Engineer: The target is an HTH cro/C1-type domain-containing protein from Rhodobacterales: MSKKPHEETRLAKYIERRVLELKARKSQLQIAGEAGFPNANMVTMIKNGSSKLALDRVPSMARSLECDQAYLMGLA

The starting nanobody, numbered sequentially along its chain, is: QVQLVESGGGLVQAGGSLRLSCAASRRLSNIDAMAWFRQAPGKEREFVAKIEMSDGSTTYGDSVKGRFTISRDNAEYLVYLQMDSLKPEDTAVYYCAAIRLDGDYGYFGGPTYWGQGTQVTVSS

Analyst: All structures and changes in binding here are predicted, not measured.

Engineer: Take the nanobody's CDR3 mutations I to V at position 99 and G to N at 110. Is that a predicted upgrade or downgrade?

Analyst: A large upgrade, and this mutant becomes the template. The start has no reliable pose, but now V99 rests against target A70 and Y71, and N110 against Y71. Both may help seat the loop, though their effects can't be separated.

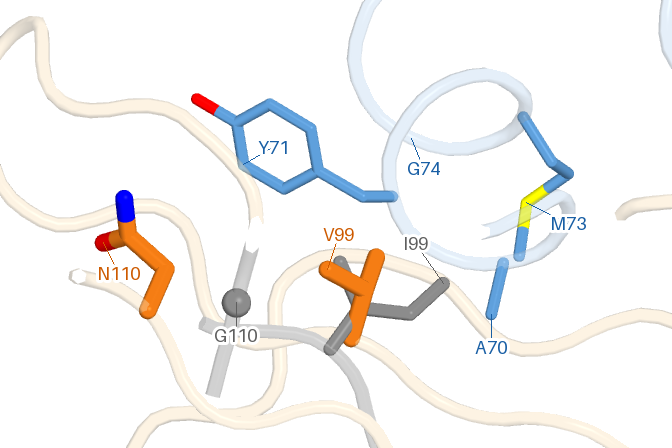
I to V at 99 and G to N at 110 near target A70 and Y71, with old side chains gray, new ones orange and target residues blue. Throughout, dashed lines are the polar contacts of just the one model drawn; a bond that most other predictions lack is treated as absent in the text.

Engineer: Would you expect K to R at 50, D to A at 102, D to K at 104 and Y to W at 107 to loosen the hold?

Analyst: Yes, greatly, and no dependable pose remains. In the template, CDR2's K50 lies against target L55 and M73 and hydrogen-bonds to the backbone of M73 and A76. Arginine's broader tip may not fit. Removing both aspartates near target R10 and R17 could also hurt.

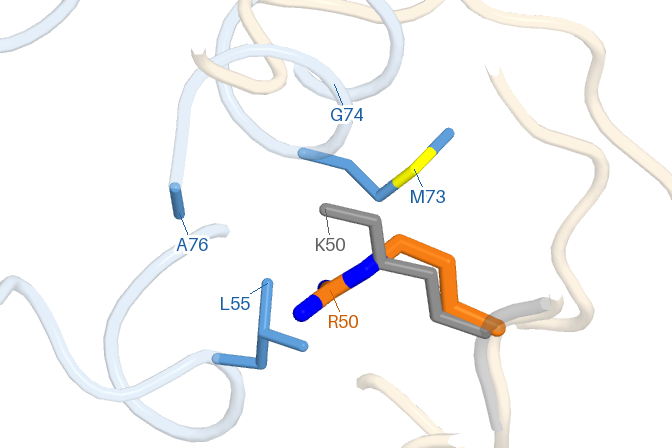
K to R at 50, overlaid on the template pose near target L55, M73 and A76.

Engineer: Is predicted binding worse after A to S at 35, L to Y at 101, Y to W at 105 and Y to F at 107?

Analyst: Yes, far worse, with no trustworthy pose. The template's L101 nestles against target Y71, G74 and L75, where tyrosine may be too bulky. Serine also adds polarity beside target M73.

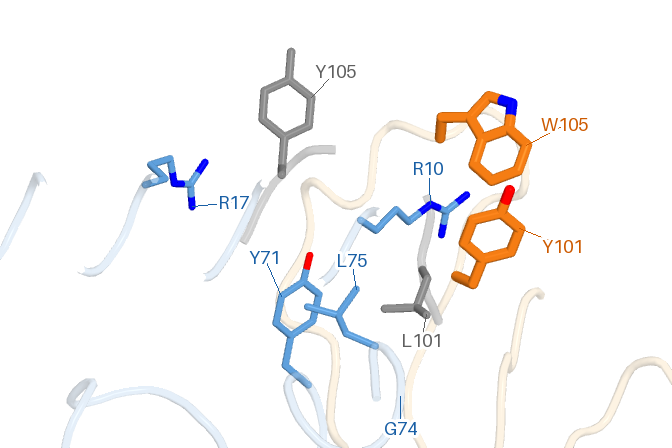
Y to W at 105 and L to Y at 101, overlaid on the template pose near target R17, Y71 and L75.

Engineer: Should K to Q at 50 and G to E at 106 engage the target more strongly?

Analyst: No, much less strongly, and the predicted pose is uncertain. G106 only grazes target R17, so I suspect position 50. Glutamine is shorter than lysine and uncharged, and may miss the target's backbone.

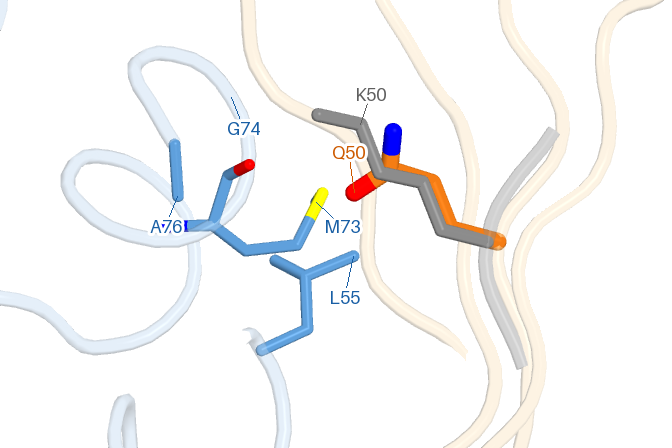
K to Q at 50, overlaid on the template pose near target M73 and A76.

Engineer: Judge E to D at 52, G to Y at 103 and P to K at 111. Does predicted binding drop?

Analyst: No, it climbs, making this the template. Y103 brushes target R10, which glycine didn't, while 52 and 111 still make no lasting contact. Binder A33 gains target M73, but L101 loses its backbone hydrogen bond to R10. These contacts don't clearly explain the gain.

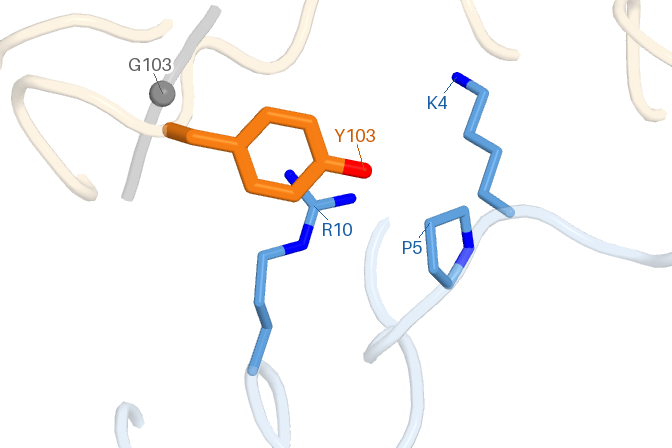
G to Y at 103 near target K4, P5 and R10.

Engineer: Are A to T at 35, D to R at 55, Y to N at 103 and G to S at 106 a predicted upgrade or downgrade?

Analyst: A downgrade. Positions 35 and 103 keep their contacts and 55 still has none. S106 loses glycine's light touch on target R17 and Y71, and binder A33 leaves M73. Other contacts form, so the cause is unclear.

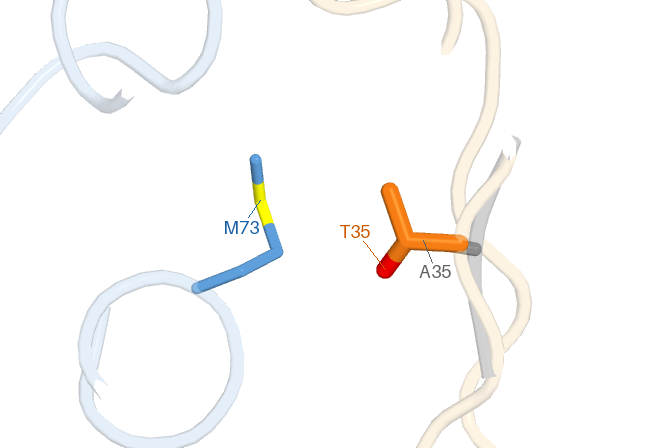
A to T at 35 beside target M73.

Engineer: Would you expect D to K at 32, A to F at 33, V to W at 99 and G to L at 106 to loosen the hold?

Analyst: Yes, severely, leaving no credible pose. The template's small A33 sits against target M73, and V99 against A70 and Y71. Large rings there probably crowd the target's helix.

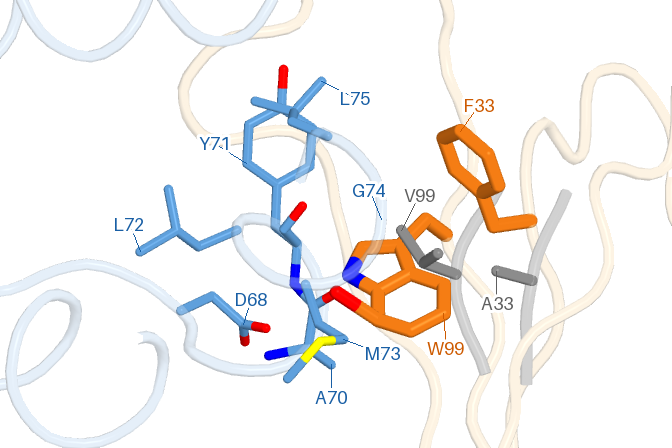
V to W at 99 and A to F at 33 near target A70, Y71 and M73.

Engineer: Is predicted binding worse with V to I at 99, L to A at 101 and Y to F at 107?

Analyst: Yes, much worse, without a settled pose. Alanine likely can't cover target Y71, G74 and L75 as leucine does, and the mutant also gives up V99.

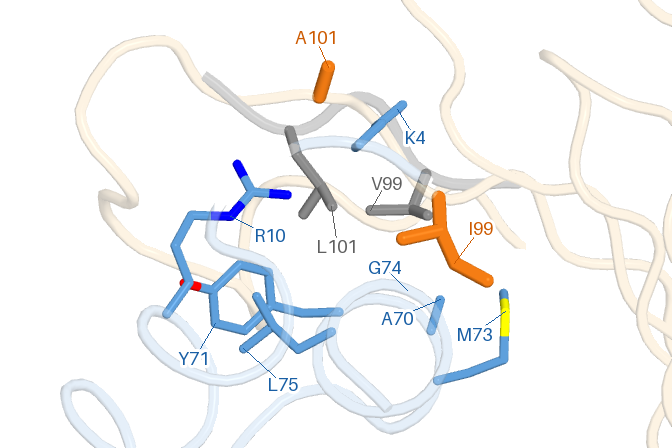
V to I at 99 and L to A at 101, overlaid on the template pose near target A70, Y71 and L75.

Engineer: Should D to S at 55 and Y to V at 107 strengthen engagement?

Analyst: No, predicted binding is about as strong, and the template stays. Position 55 has no stable contact either way, and Y107 only skims target R17, so valine seems to forfeit little.

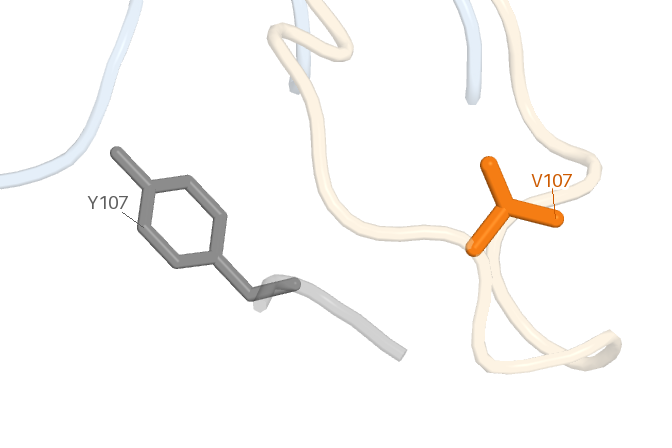
Y to V at 107, with the template laid onto the new pose and no target residue close enough to draw.

Engineer: Does predicted binding drop with D to Q at 32, Y to E at 107 and N to W at 110?

Analyst: Yes, steeply. E107 gains a salt bridge to target K13, and W110 spreads over Y71, G74 and L75. But N110's hydrogen bond to Y71 goes, the pose moves, and binder L101 loses Y71 and G74. Tryptophan may be displacing leucine.

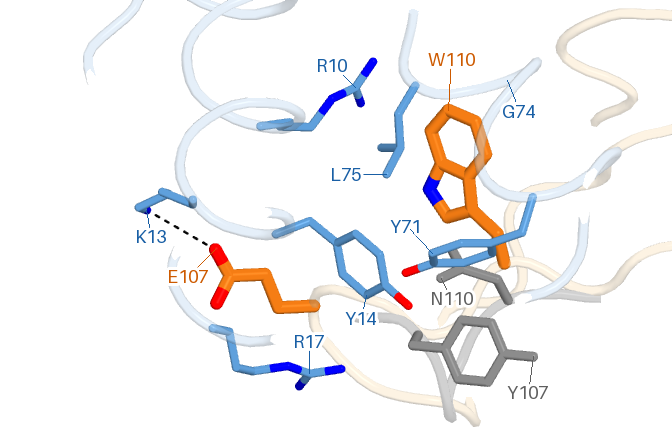
N to W at 110 and Y to E at 107 near target K13, Y71 and L75.

Engineer: Are S to T at 54, D to N at 55, V to I at 99 and L to V at 101 a predicted upgrade or downgrade?

Analyst: A large downgrade, with no reliable pose. The template's 54 and 55 don't hold the target, which points to CDR3. Valine at 101 is hydrophobic but may fall short of target L75.

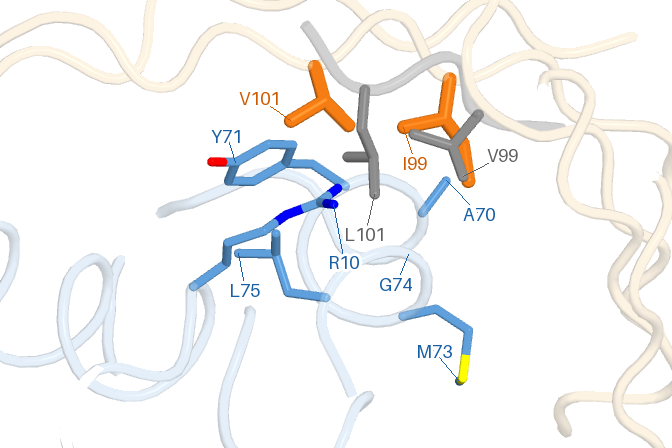
L to V at 101 and V to I at 99 near target A70, Y71 and L75.

Engineer: Would you expect L to W at 101 and Y to F at 107 to loosen the hold?

Analyst: Yes, sharply, and the pose becomes doubtful. Y107 is peripheral, so tryptophan is the likelier culprit. With smaller and larger replacements both faring poorly, the patch at target Y71, G74 and L75 seems to suit leucine's shape.

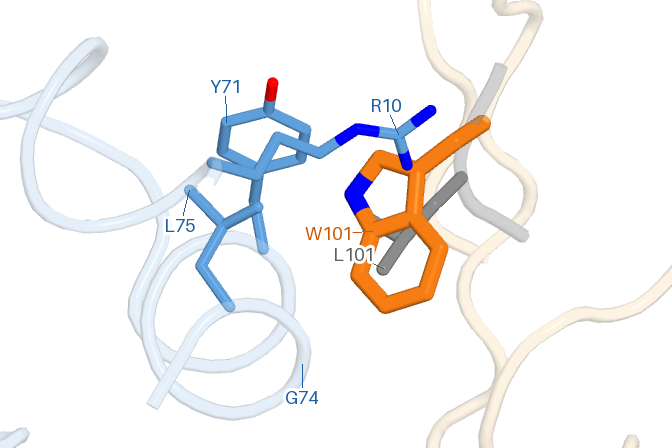
L to W at 101 near target Y71, G74 and L75.

Engineer: Is predicted binding worse after A to W at 97 and T to R at 112?

Analyst: Yes, far worse, with no convincing pose. The template's T112 hydrogen-bonds to target D68 and fits against A70 and Y71, while A97 grazes A70. Arginine complements D68's charge, but both replacements may be too big.

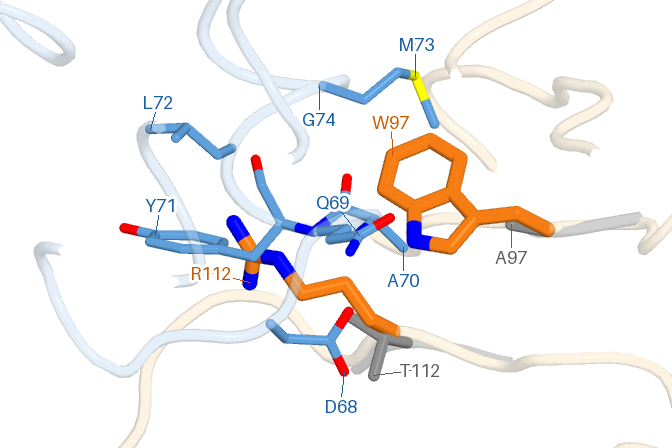
T to R at 112 and A to W at 97, overlaid on the template pose near target D68, A70 and Y71.

Engineer: Should V to M at 99, Y to F at 103 and G to P at 106 engage more strongly?

Analyst: No, much less strongly, and no firm pose is predicted. Methionine may overfill valine's place at target A70 and Y71, and proline may distort the loop near R17.

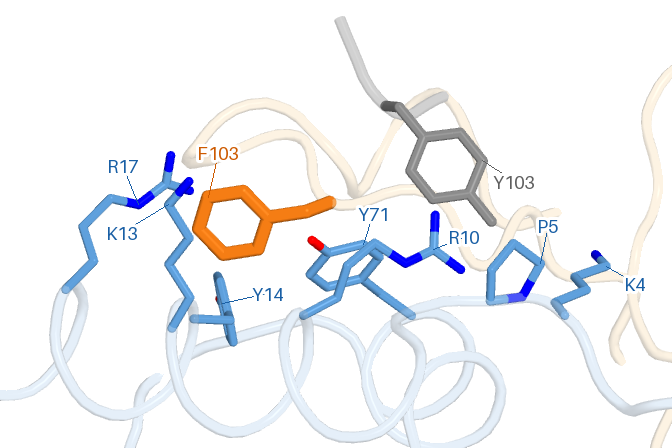
Y to F at 103, overlaid on the template pose near target K4, P5 and R10.

Engineer: Judge V to I at 99, Y to G at 103 and N to G at 110. Does predicted binding drop?

Analyst: Yes, it drops. I99 adds target G74, but G103 leaves R10 and G110 loses asparagine's hydrogen bond to Y71. The pose slides, taking binder A33 and A35 off M73, and new contacts elsewhere apparently don't compensate.

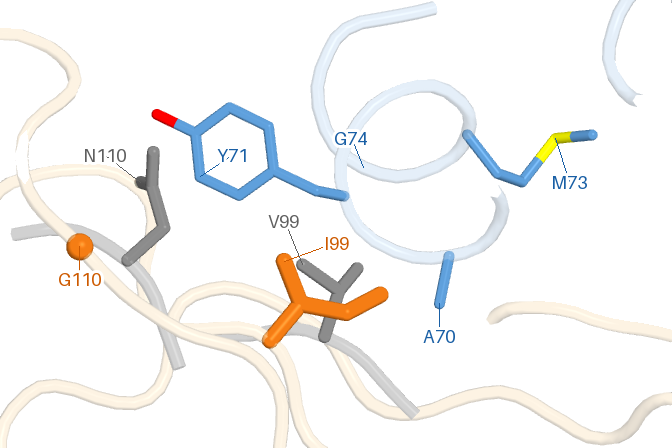
V to I at 99 and N to G at 110 near target A70, Y71 and G74.

Engineer: Are D to Y at 32, L to A at 101, Y to G at 103 and N to G at 110 a predicted upgrade or downgrade?

Analyst: A large downgrade, lacking a dependable pose. Trimming both L101 and N110 probably strips away much of the grip on target Y71.

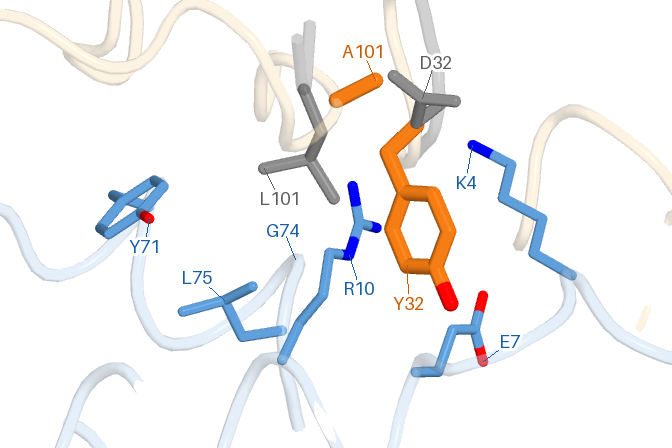
L to A at 101 and D to Y at 32, overlaid on the template pose near target R10, Y71 and L75.

Engineer: Would you expect D to E at 32, T to Q at 59, V to I at 99 and Y to K at 103 to loosen the hold?

Analyst: Yes, greatly, with no clear pose. The template's T59 leans on target L55, which glutamine may disturb, and lysine brings positive charge near target R10. No single cause stands out.

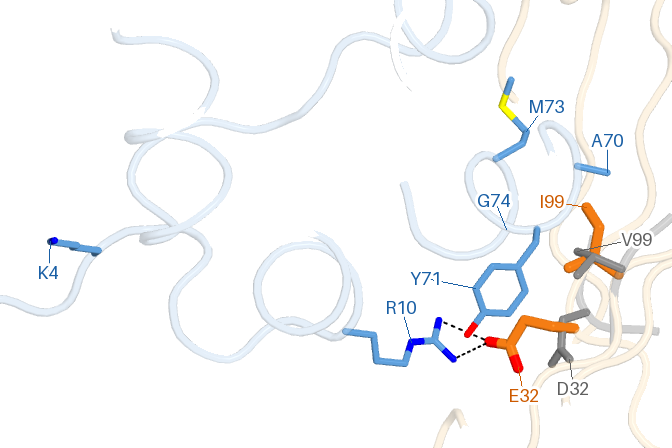
V to I at 99 and D to E at 32 near target R10, A70 and Y71.

Engineer: Is predicted binding worse after N to D at 30, A to G at 35, D to S at 55 and D to G at 104?

Analyst: No, it is better, and this becomes the template. Positions 30, 55 and 104 make no steady contact before or after. G35 eases off target M73 and A33 leaves it, while binder F47 gains M73, F37 gains V58, and D102 forms a salt bridge with R10. The benefit may be indirect.

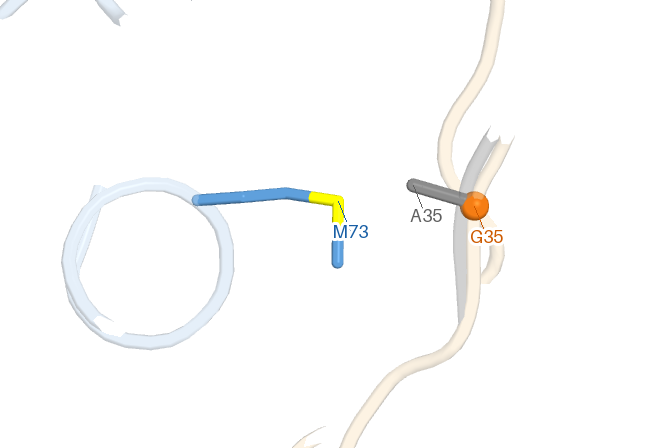
A to G at 35 beside target M73.

Engineer: Should S to D at 55, V to I at 99 and N to G at 110 engage more strongly?

Analyst: No, less strongly in the prediction. I99 loses valine's contact with target A70, and G110 only brushes Y71. Position 55 stays out of contact, which again suggests that the V99 and N110 pairing matters.

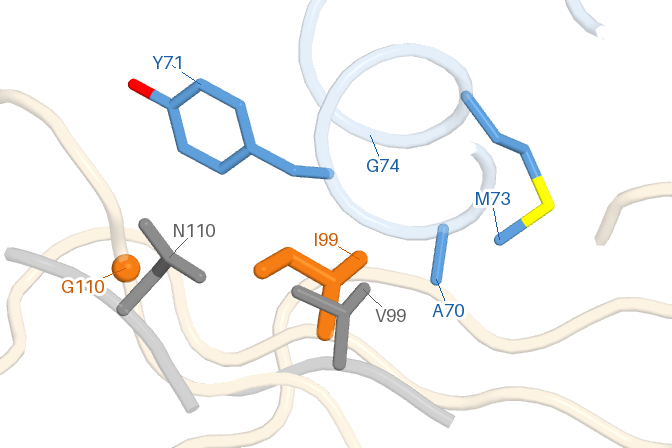
V to I at 99 and N to G at 110 near target A70 and Y71.

Engineer: Which design is best overall?

Analyst: The current template, carrying D30, G35, D52, S55, V99, Y103, G104, N110 and K111. It has a confident pose and is predicted to bind far better than the start: QVQLVESGGGLVQAGGSLRLSCAASRRLSDIDAMGWFRQAPGKEREFVAKIDMSSGSTTYGDSVKGRFTISRDNAEYLVYLQMDSLKPEDTAVYYCAAVRLDYGYGYFGNKTYWGQGTQVTVSS

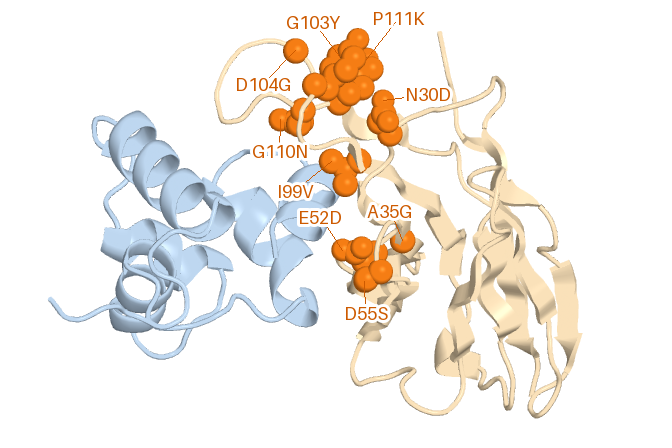
The final complex, with the target pale blue, the binder pale orange and side chains that differ from the start as orange spheres.

Engineer: What does this target want from a binder?

Analyst: The predictions favor a close fit along the target's helix from Q69 to L75: compact valine at binder position 99, leucine at 101, and small polar N110 and T112, the latter hydrogen-bonding to target D68. They favor lysine at 50 to reach the backbone of target M73 and A76, with aromatic F37 and F47 covering P59 and M73.

Around that core, binder Y107 and F108 lie against target R10 and K13, and W114 against Q69 and A70. Acidic D102 and E44 pair with target R10 and R63. Most of these were never varied, and mutations always came in groups, so individual roles remain inferences.

The predictions argue against replacing K50 or L101, adding bulk at 97, 99, 110 or 112, returning 110 to glycine, or gaining a peripheral salt bridge at the expense of the hydrophobic core.